# Fitting helices against a surface of helix and strand

A binder that lies across a helix and a neighbouring strand faces a mixed chemical problem. It has to cover greasy side chains while accommodating nearby acids and backbone groups, which give up their water reluctantly. The target here, a bacterial cytoplasmic protein or possibly one domain of it, offers such a surface.

Target sequence: MKQQLTTTVRVEGKGENKAAAFSSALSQVQRTVLQSSANNVLLRIEPQDVKVIKAEESVKREKFLFFFLARERKSYYVALDITVNLTVINTEQVVFVTK

Starting binder: MNEEEEEEVEETIREARKALRRFRRMARRSDNPTLQFLIRLLEALIRRLERARGRGSREEIERLIEYIYILIDIIAELLAEQ

Backbone model:
């Protein structure tokens, strides 16, 4: 049966820039939603809201080829709560025939 | 909210909707699901801000404005990588 549901999932991501960290986190939304329900076929996922739970920047000096080639490398980490509206088909009522 | 703050919200909405139209045009032929999801999220936040003007808490309005600009920057950066 076709249903519409609203849920919030926590996703995390990291990358060398802010966009990469957000993209990494947001690319996981569909998988995270599907893992929570084995009996549903996901037809549509529509984002509704985002809340940044944690956003961190890590700066690390890396030495390359001796001490005079030190440079900064930045790493970004985000944890997000994403609220989505789902359109799913619930398969619990579908009878499968044993062969 | 005072008159200056209301004007800032309206300007944010105008600029964000202009950006949304541009992003949709630029992404029309892209099959990148993350990019499409981000564009939909941007629109959802703009709609929330439109509903919150004149009614919402200052904290919620400030959050929405901040996140809208963050999403605009992210989407623009992803489009530039194409």
């Amino acid at each position: 049966m076709k249903q519409q549901l609203t849920t919030t999932v926590r996703v995390e991501g990291k990358g060398e820039n802010k966009a990469a960290a957000f993209s990494s986190a947001l690319s996981q939304v569909q998988r995270t939603v599907l893992q929570s329900s084995a009996n549903n076929v996901l037809l549509r996922i529509e984002p509704q809201d985002v809340k940044v739970i944690k956003a961190e920047e890590s700066v690390k000096r890396e030495k390359f080829l001796f001490f005079f080639l030190a440079r900064e490398r930045k790493s970004y980490y985000v944890a997000l709560d994403i609220t989505v509206n789902l359109t799913v088909i619930n398969t619990e009522q579908v009878v499968f025939v044993t062969k | 909210m005072n008159e200056e703050e209301e004007e800032e919200v309206e300007e944010t909405i105008r600029e964000a909707r202009k950006a949304l139209r541009r992003f949709r045009r630029m992404a029309r032929r892209s099959d990148n699901p993350t990019l499409q999801f981000l564009i939909r999220l941007l629109e959802a936040l703009i709609r929330r801000l439109e509903r919150a003007r004149g009614r919402g808490s200052r904290e919620e309005i400030e959050r929405l404005i901040e996140y809208i600009y963050i999403l605009i920057d992210i989407i623009a950066e992803l489009l530039a990588e194409q």

The binder is an 82-residue miniprotein that meets the target with its second and third helices. On the target's side, a helix supplies A19, F22, S23, L26 and V29, while a strand running from I45 through V50 mixes nonpolar residues with the acids E46 and D49.

Every structure and every effect on binding described here comes from a model's prediction, and none has been measured. Each candidate is built from, and compared with, the best design so far, called the reference. Mutations always refer to the binder.

## 1. L38W

Binder L38, in helix 2, rests against target L26. With tryptophan in its place, the candidate ranks far worse, and the model cannot place the binder reliably. The large indole ring probably does not fit the space against the target helix. The starting design remains the reference.

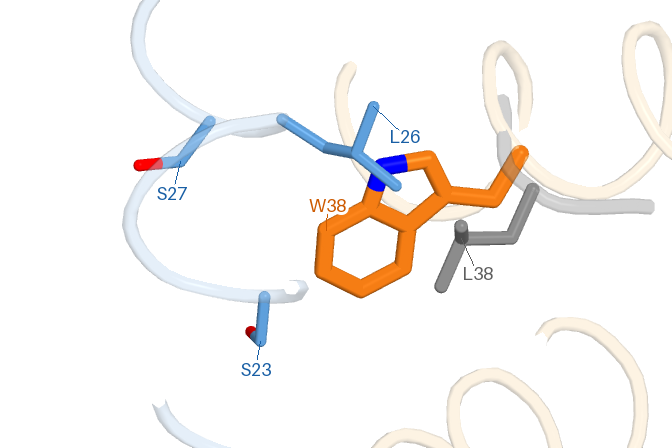
L38W beside target S23, L26 and S27, with the old side chain in gray, the new one in orange and target residues in blue. Only one of the repeated predictions is pictured each time, with dashes for its possible hydrogen bonds; the text counts only contacts that most of the models share.

## 2. R48K + I74Q

Binder R48, in helix 2, forms a salt bridge with target D49, while I74 in helix 3 touches target A19 and F22. By the model, the double mutant is much less likely to bind.

Lysine keeps the salt bridge, but glutamine leaves A19 and F22 to hydrogen-bond with target S23. Trading nonpolar cover for a polar contact is the more plausible cost, although the two mutations are not separated. Neither is kept.

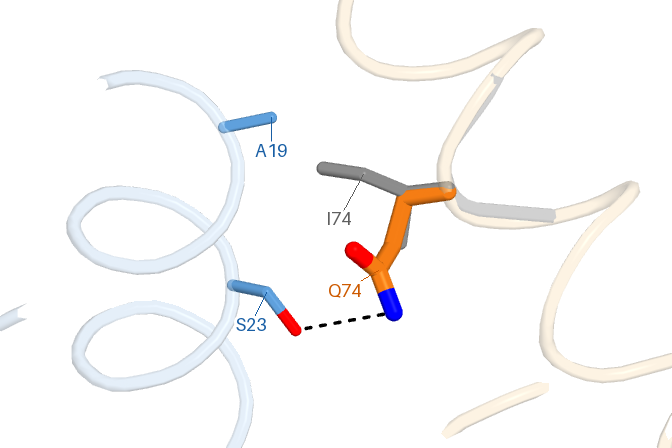
I74Q near target A19 and S23, with the old binder laid onto the new pose.

## 3. F37T + L45F

Both positions are in helix 2. Binder F37 nestles among target V29, I45, P47 and I82, and binder L45 lies against target D49 and V50. The pair ranks far worse and is dropped.

No dependable binding arrangement emerges. Threonine may leave a nonpolar hollow unfilled, phenylalanine may crowd the strand, or both.

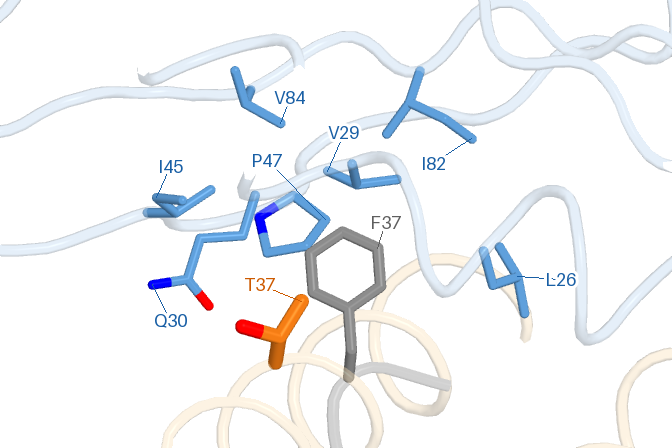
F37T among target L26, V29, I45, P47 and I82.

## 4. R58K

Binder R58 sits in helix 3 and has no lasting contact with the target. Swapping it for lysine leaves the ranking essentially unchanged. Lysine also stays clear of the target and preserves the charge, so the interface presumably has little to notice. The reference stands.

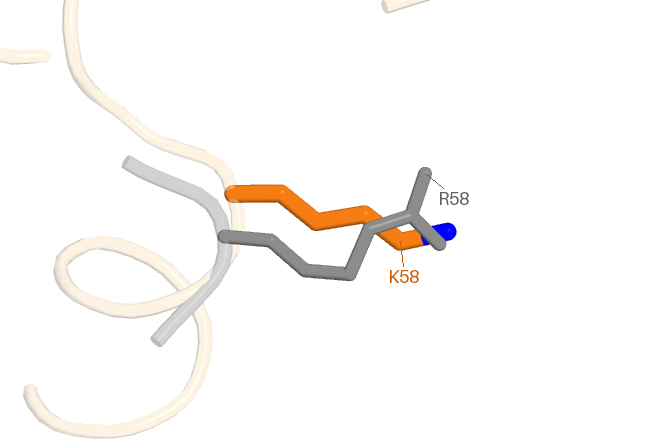
R58K, with no target residue close enough to be drawn.

## 5. A44Q

The methyl group of binder A44, in helix 2, touches target Q48. Glutamine here makes binding less likely, by the model, and is set aside.

It still touches target Q48, but binder R48 exchanges its salt bridge to target D49 for a hydrogen bond to that glutamine's backbone. The longer side chain may disturb a close approach between helix and strand.

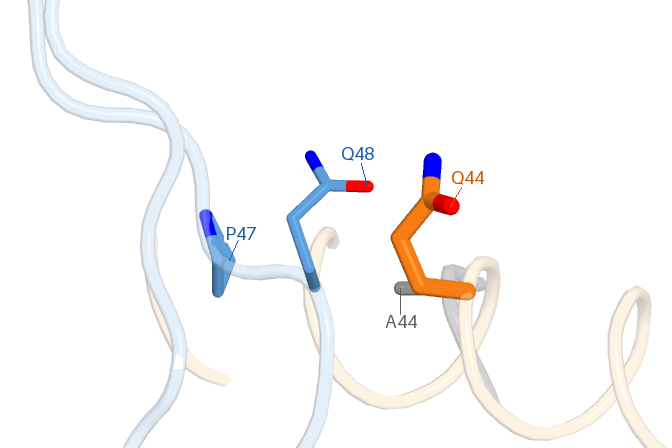
A44Q beside target P47 and Q48.

## 6. L41V

Binder L41 reaches from helix 2 to target P47, D49 and V50. Shortening it to valine gives a candidate that ranks far worse, with no trustworthy placement on the target.

Valine is still hydrophobic, so greasiness alone seems insufficient. Leucine's reach and shape probably matter, and valine is also less comfortable in a helix. Leucine stays.

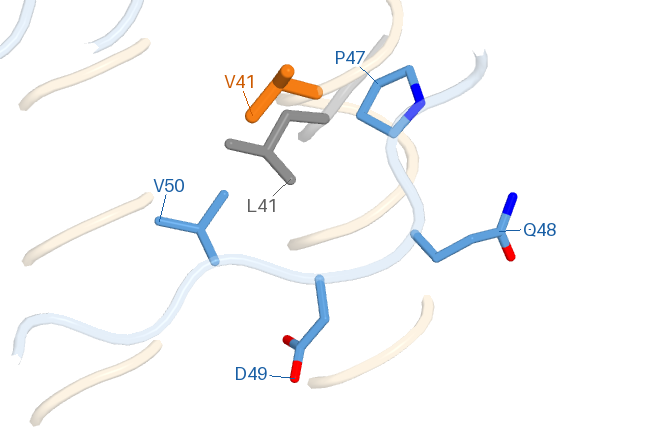
L41V facing target P47, Q48, D49 and V50.

## 7. Y67L + E77L

In helix 3, binder Y67 lies along target V50, K51 and V52 and hydrogen-bonds to the V52 backbone. Binder E77 touches target A19. The double leucine candidate ranks worse and is not carried forward.

L67 turns to target F22, and L77 has no persistent partner. Binder R63 also loses its salt bridge to target D49 and its hydrogen bond to the V50 backbone. Leucine cannot replace polar links to the strand, which may explain the decline, though E77L could contribute.

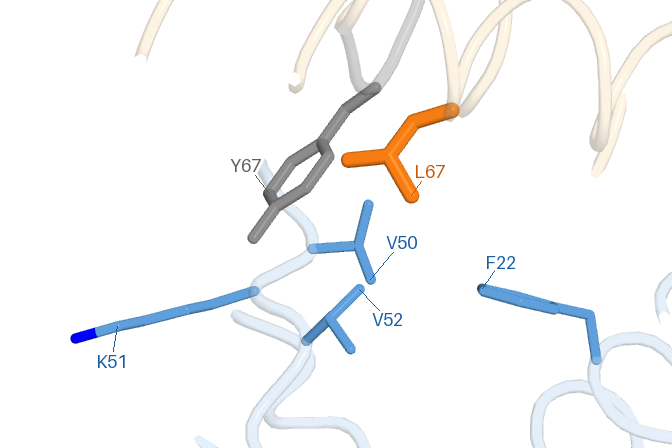
Y67L near target F22, V50, K51 and V52.

## 8. R40K + R48E

These helix 2 arginines each pair with a target acid: R40 with E46, and R48 with D49. R40 also leans on target P47. The model finds the candidate far less likely to bind and cannot settle on a pose.

Glutamate at 48 would face a like charge, and lysine at 40 offers fewer hydrogen-bond donors than arginine. Either could hurt, and both are discarded.

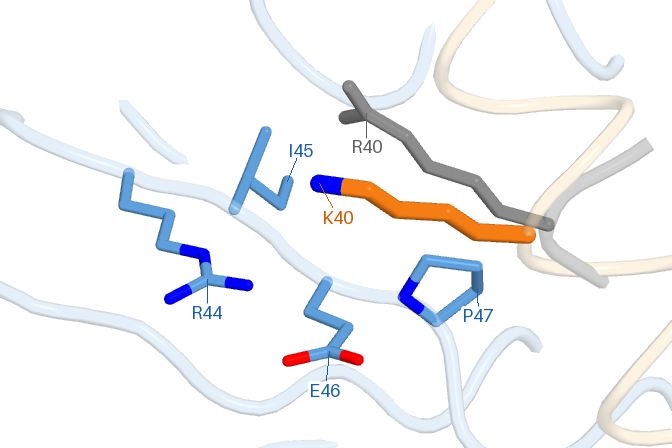
R40K beside target R44, I45, E46 and P47.

## 9. R48Y + E77N

Here the mutations replace binder R48, which pairs with target D49, and binder E77, which touches target A19. The ranking is far worse, so the reference holds.

The binder shifts on the target. Y48 only grazes D49, N77 has no stable contact, and binder R63 lets go of the strand. Binder E66 and I70 meet target K18 instead. These new contacts apparently fail to make up for the loosened hold on the strand.

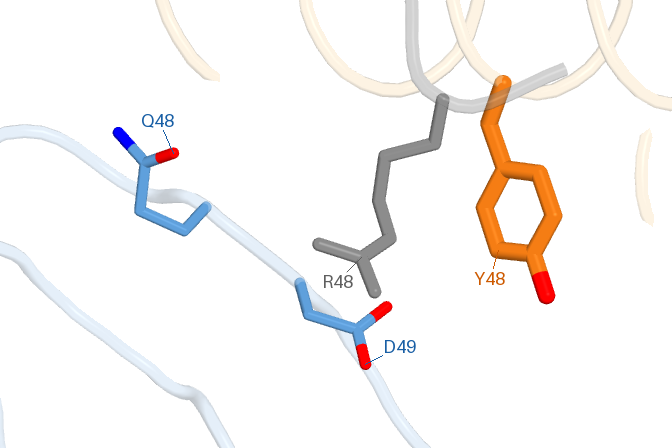
R48Y near target Q48 and D49.

## 10. A44R + L45I

These helix 2 neighbours both face the target strand, A44 at Q48 and L45 at D49 and V50. Together, the substitutions make the design less likely to bind, by the model, and neither is retained.

Both new side chains merely brush the strand, and binder R63 loses its salt bridge to target D49. A long arginine or a differently branched isoleucine may keep the helix from seating closely.

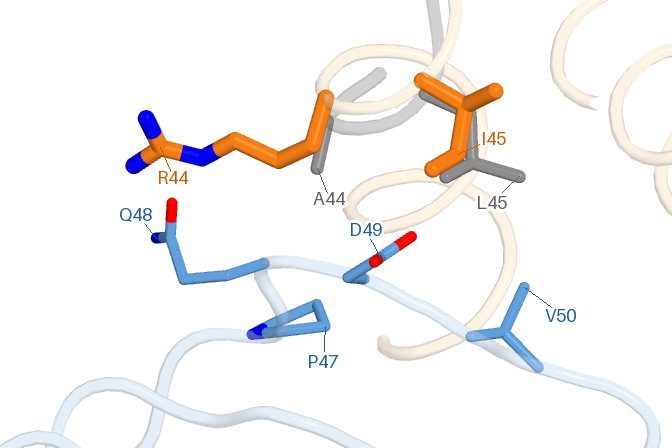
L45I and A44R opposite target P47, Q48, D49 and V50.

## 11. R48Y

This candidate changes only binder R48, a salt-bridge partner of target D49. It ranks far worse, and the predicted placement is unreliable.

Tyrosine is therefore enough to cause a large drop without the E77N of candidate 9. A bulky, rigid ring probably suits this polar spot poorly. The starting design is still the reference.

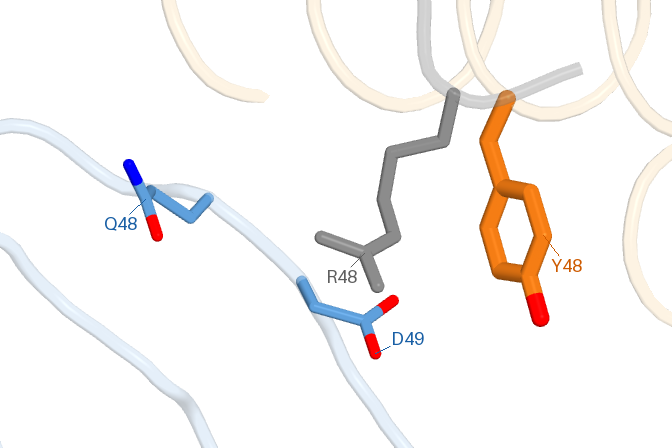
R48Y as a single mutation, beside target Q48 and D49.

## 12. E4A + Y67K

Binder E4, in helix 1, has no regular contact with the target, while binder Y67 runs along target V50 to V52. This candidate is far more likely to bind, by the model, and becomes the reference with both mutations.

K67 forms a salt bridge with target D49, hydrogen-bonds to the V50 backbone and rests against V50. Elsewhere, binder T34 gains target L26 and binder L78 gains target A19, while binder F37 loses target V29 and I45.

Lysine seems well matched to this strand, with a charged tip for the acid and backbone carbonyl and a hydrocarbon stem for the valine. It is the likely source of the gain because A4 stays off the interface, but neither mutation is tested alone.

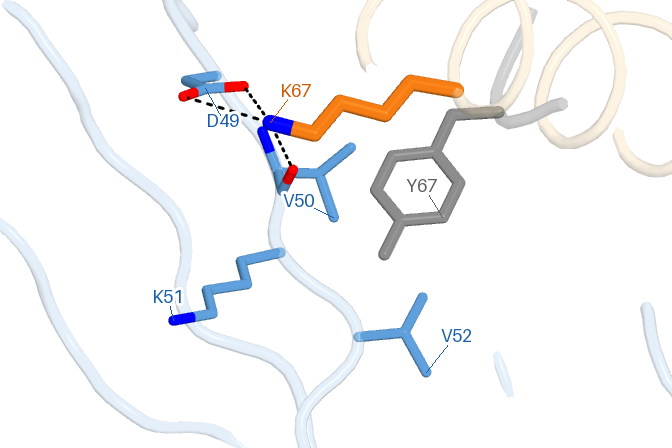
Y67K alongside target D49, V50, K51 and V52.

## 13. E5T + S57P

Binder E5 lies in helix 1 and S57 in a loop, and neither has a consistent target partner. The candidate ranks about level with the reference, which stays in place.

Both new residues remain off the interface, which probably explains their tolerance. Binder R48 picks up a hydrogen bond to the backbone of target Q48, with no evident benefit.

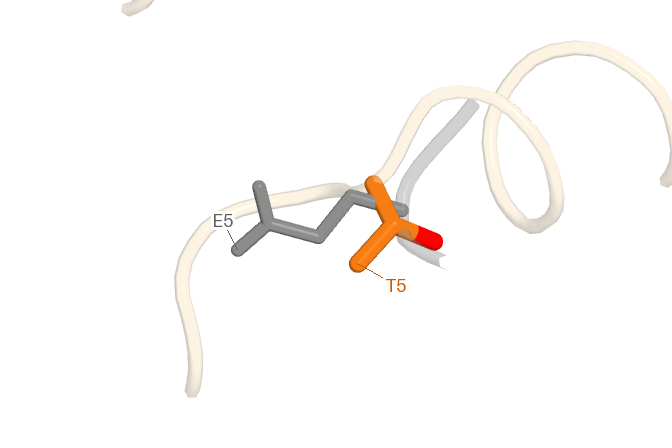
E5T, with no target residue near enough to be drawn.

## 14. L41F + L45Y

In the current reference, binder L41 spans target P47 through V50, and binder L45 touches target D49. Making both aromatic produces a far worse ranking, and the model finds no convincing pose.

Rings on successive helical turns probably overfill the space against the strand, though their separate effects are unknown. Both leucines remain.

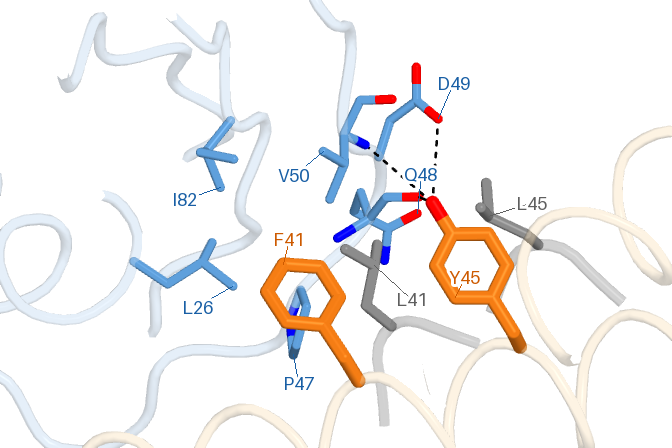
L41F and L45Y near target L26, P47, Q48, D49 and V50.

## 15. F37N + E77Q

Binder F37 now contacts target L26, P47 and I82, and binder E77 touches target N17 and A19. With amides at both positions, binding is much less likely, by the model, and the pose becomes uncertain.

This echoes candidate 3, which also put a small polar residue at 37. Losing the ring from its nonpolar surroundings is a reasonable suspect, but each case includes another mutation. The pair is dropped.

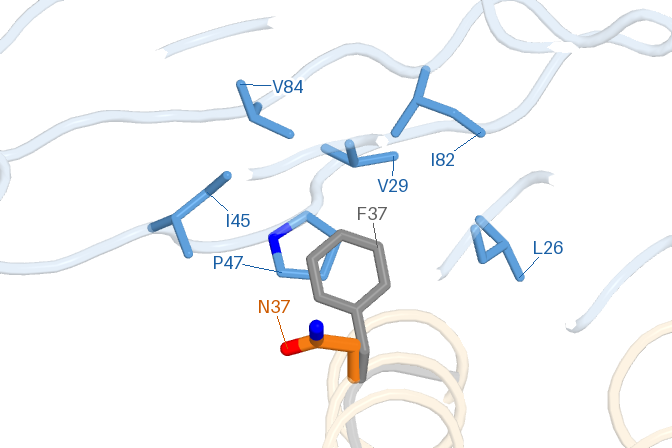
F37N among target L26, V29, I45, P47 and I82.

## 16. E77R + L78Q

Near the end of helix 3, binder E77 touches target N17 and A19, and binder L78 also meets A19. The candidate ranks far worse and is left behind.

R77 still reaches A19, but Q78 hydrogen-bonds to target S23, and binder T34 and F37 slip off target L26. As in candidate 2, a glutamine gives up A19 for S23. Lost nonpolar cover may be the cost, although the charge reversal at 77 could matter too.

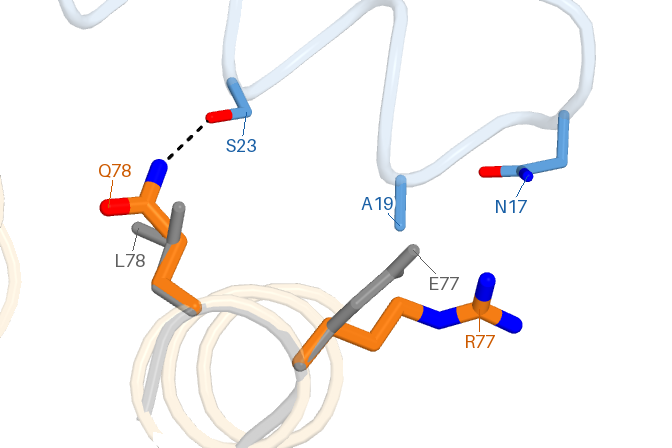
E77R and L78Q near target N17, A19 and S23, with the old binder laid onto the new pose.

## 17. L41S

Serine replaces binder L41, which covers the target strand from P47 to V50. By the model, the result is far less likely to bind, and it has no well-defined pose.

Serine probably leaves a gap with a hydroxyl in it. Together with L41V, this suggests that the position needs a nonpolar side chain with enough reach. The reference is unchanged.

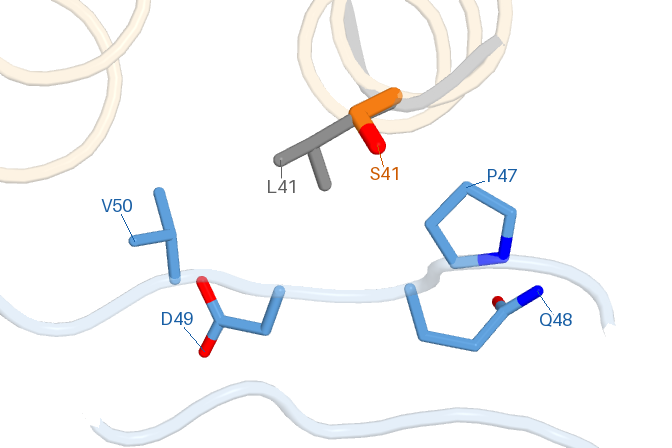
L41S facing target P47, Q48, D49 and V50, with the variant laid onto the earlier design's pose.

## 18. L38I

Binder L38, in contact with target L26, becomes its isomer isoleucine. The candidate ranks better and takes over as the reference.

I38 keeps the L26 contact while its surroundings adjust. Binder T34 gains target S27, binder L78 gains target S23, and binder F37 trades target L26 and I82 for V29. Given the result with tryptophan, the site seems to favor a compact nonpolar residue. Isoleucine's branching may let the helices seat better, though the contacts alone do not establish why.

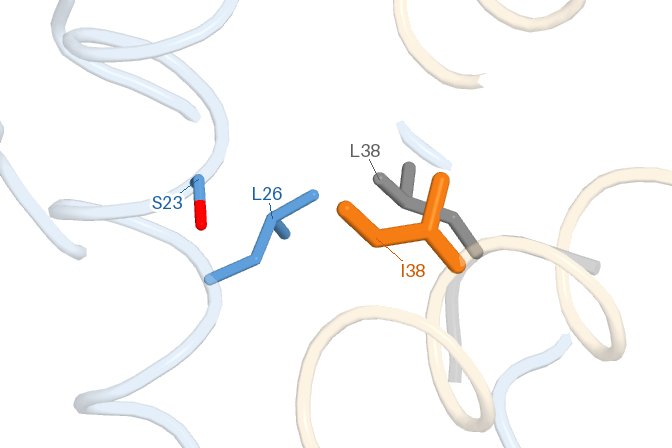
L38I beside target S23 and L26.

## 19. R48Q

Binder R48, still salt-bridged to target D49, is changed to glutamine. The model judges the candidate about as likely to bind as the reference, so arginine is retained.

The new glutamine hydrogen-bonds to the backbone of target Q48. The salt bridge from position 48 thus appears dispensable in this design, perhaps because binder K67 also pairs with D49.

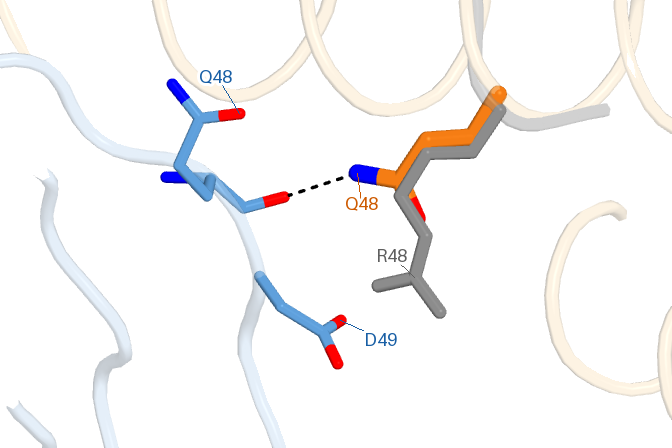
Binder mutation R48Q beside target Q48 and D49.

## What this target wants from a binder

The best design overall is candidate 18, carrying E4A + L38I + Y67K. It ranks far better than the starting binder, and the model is confident in its interface.

Final binder: MNEAEEEEVEETIREARKALRRFRRMARRSDNPTLQFIIRLLEALIRRLERARGRGSREEIERLIEKIYILIDIIAELLAEQ

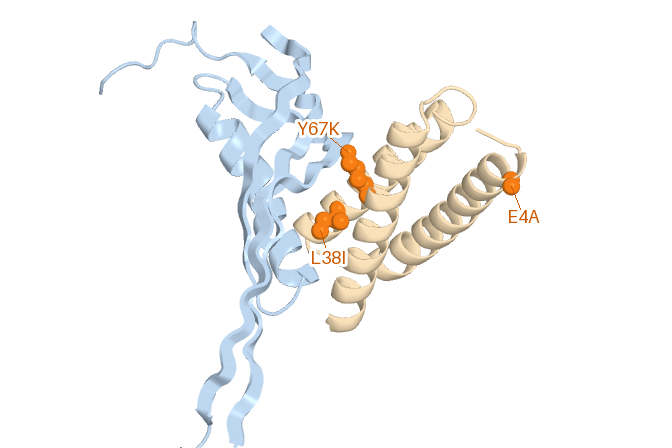
The whole final complex, with the target in pale blue, the binder in pale orange and the side chains that differ from the start as orange spheres.

The predictions favor a closely fitted nonpolar core on binder helix 2. That means isoleucine at 38 against target L26, and leucine at 41 against target P47, D49 and V50. They also favor keeping F37 against target V29 and P47, a small A44, and L45, although the evidence for 37 and 45 comes only from paired mutations. On helix 3, binder I70, I74 and L78 provide nonpolar cover for the target helix around A19 and F22.

Along the strand, the predictions favor positive charge facing the acids. Binder K67 serves both target D49 and the V50 backbone, and binder R40 pairs with target E46. Position 48 accepts a flexible polar residue, either arginine or, with K67 present, glutamine.

The predictions argue against large rings at 38 or 48, shortening 41 and lengthening 44. Less directly, they discourage an acid facing target D49, aromatics at 45, and polar replacements at 37, 74 or 78. Every candidate that alters binder E77 also ranks lower, but always with a second mutation, so its own role remains unresolved.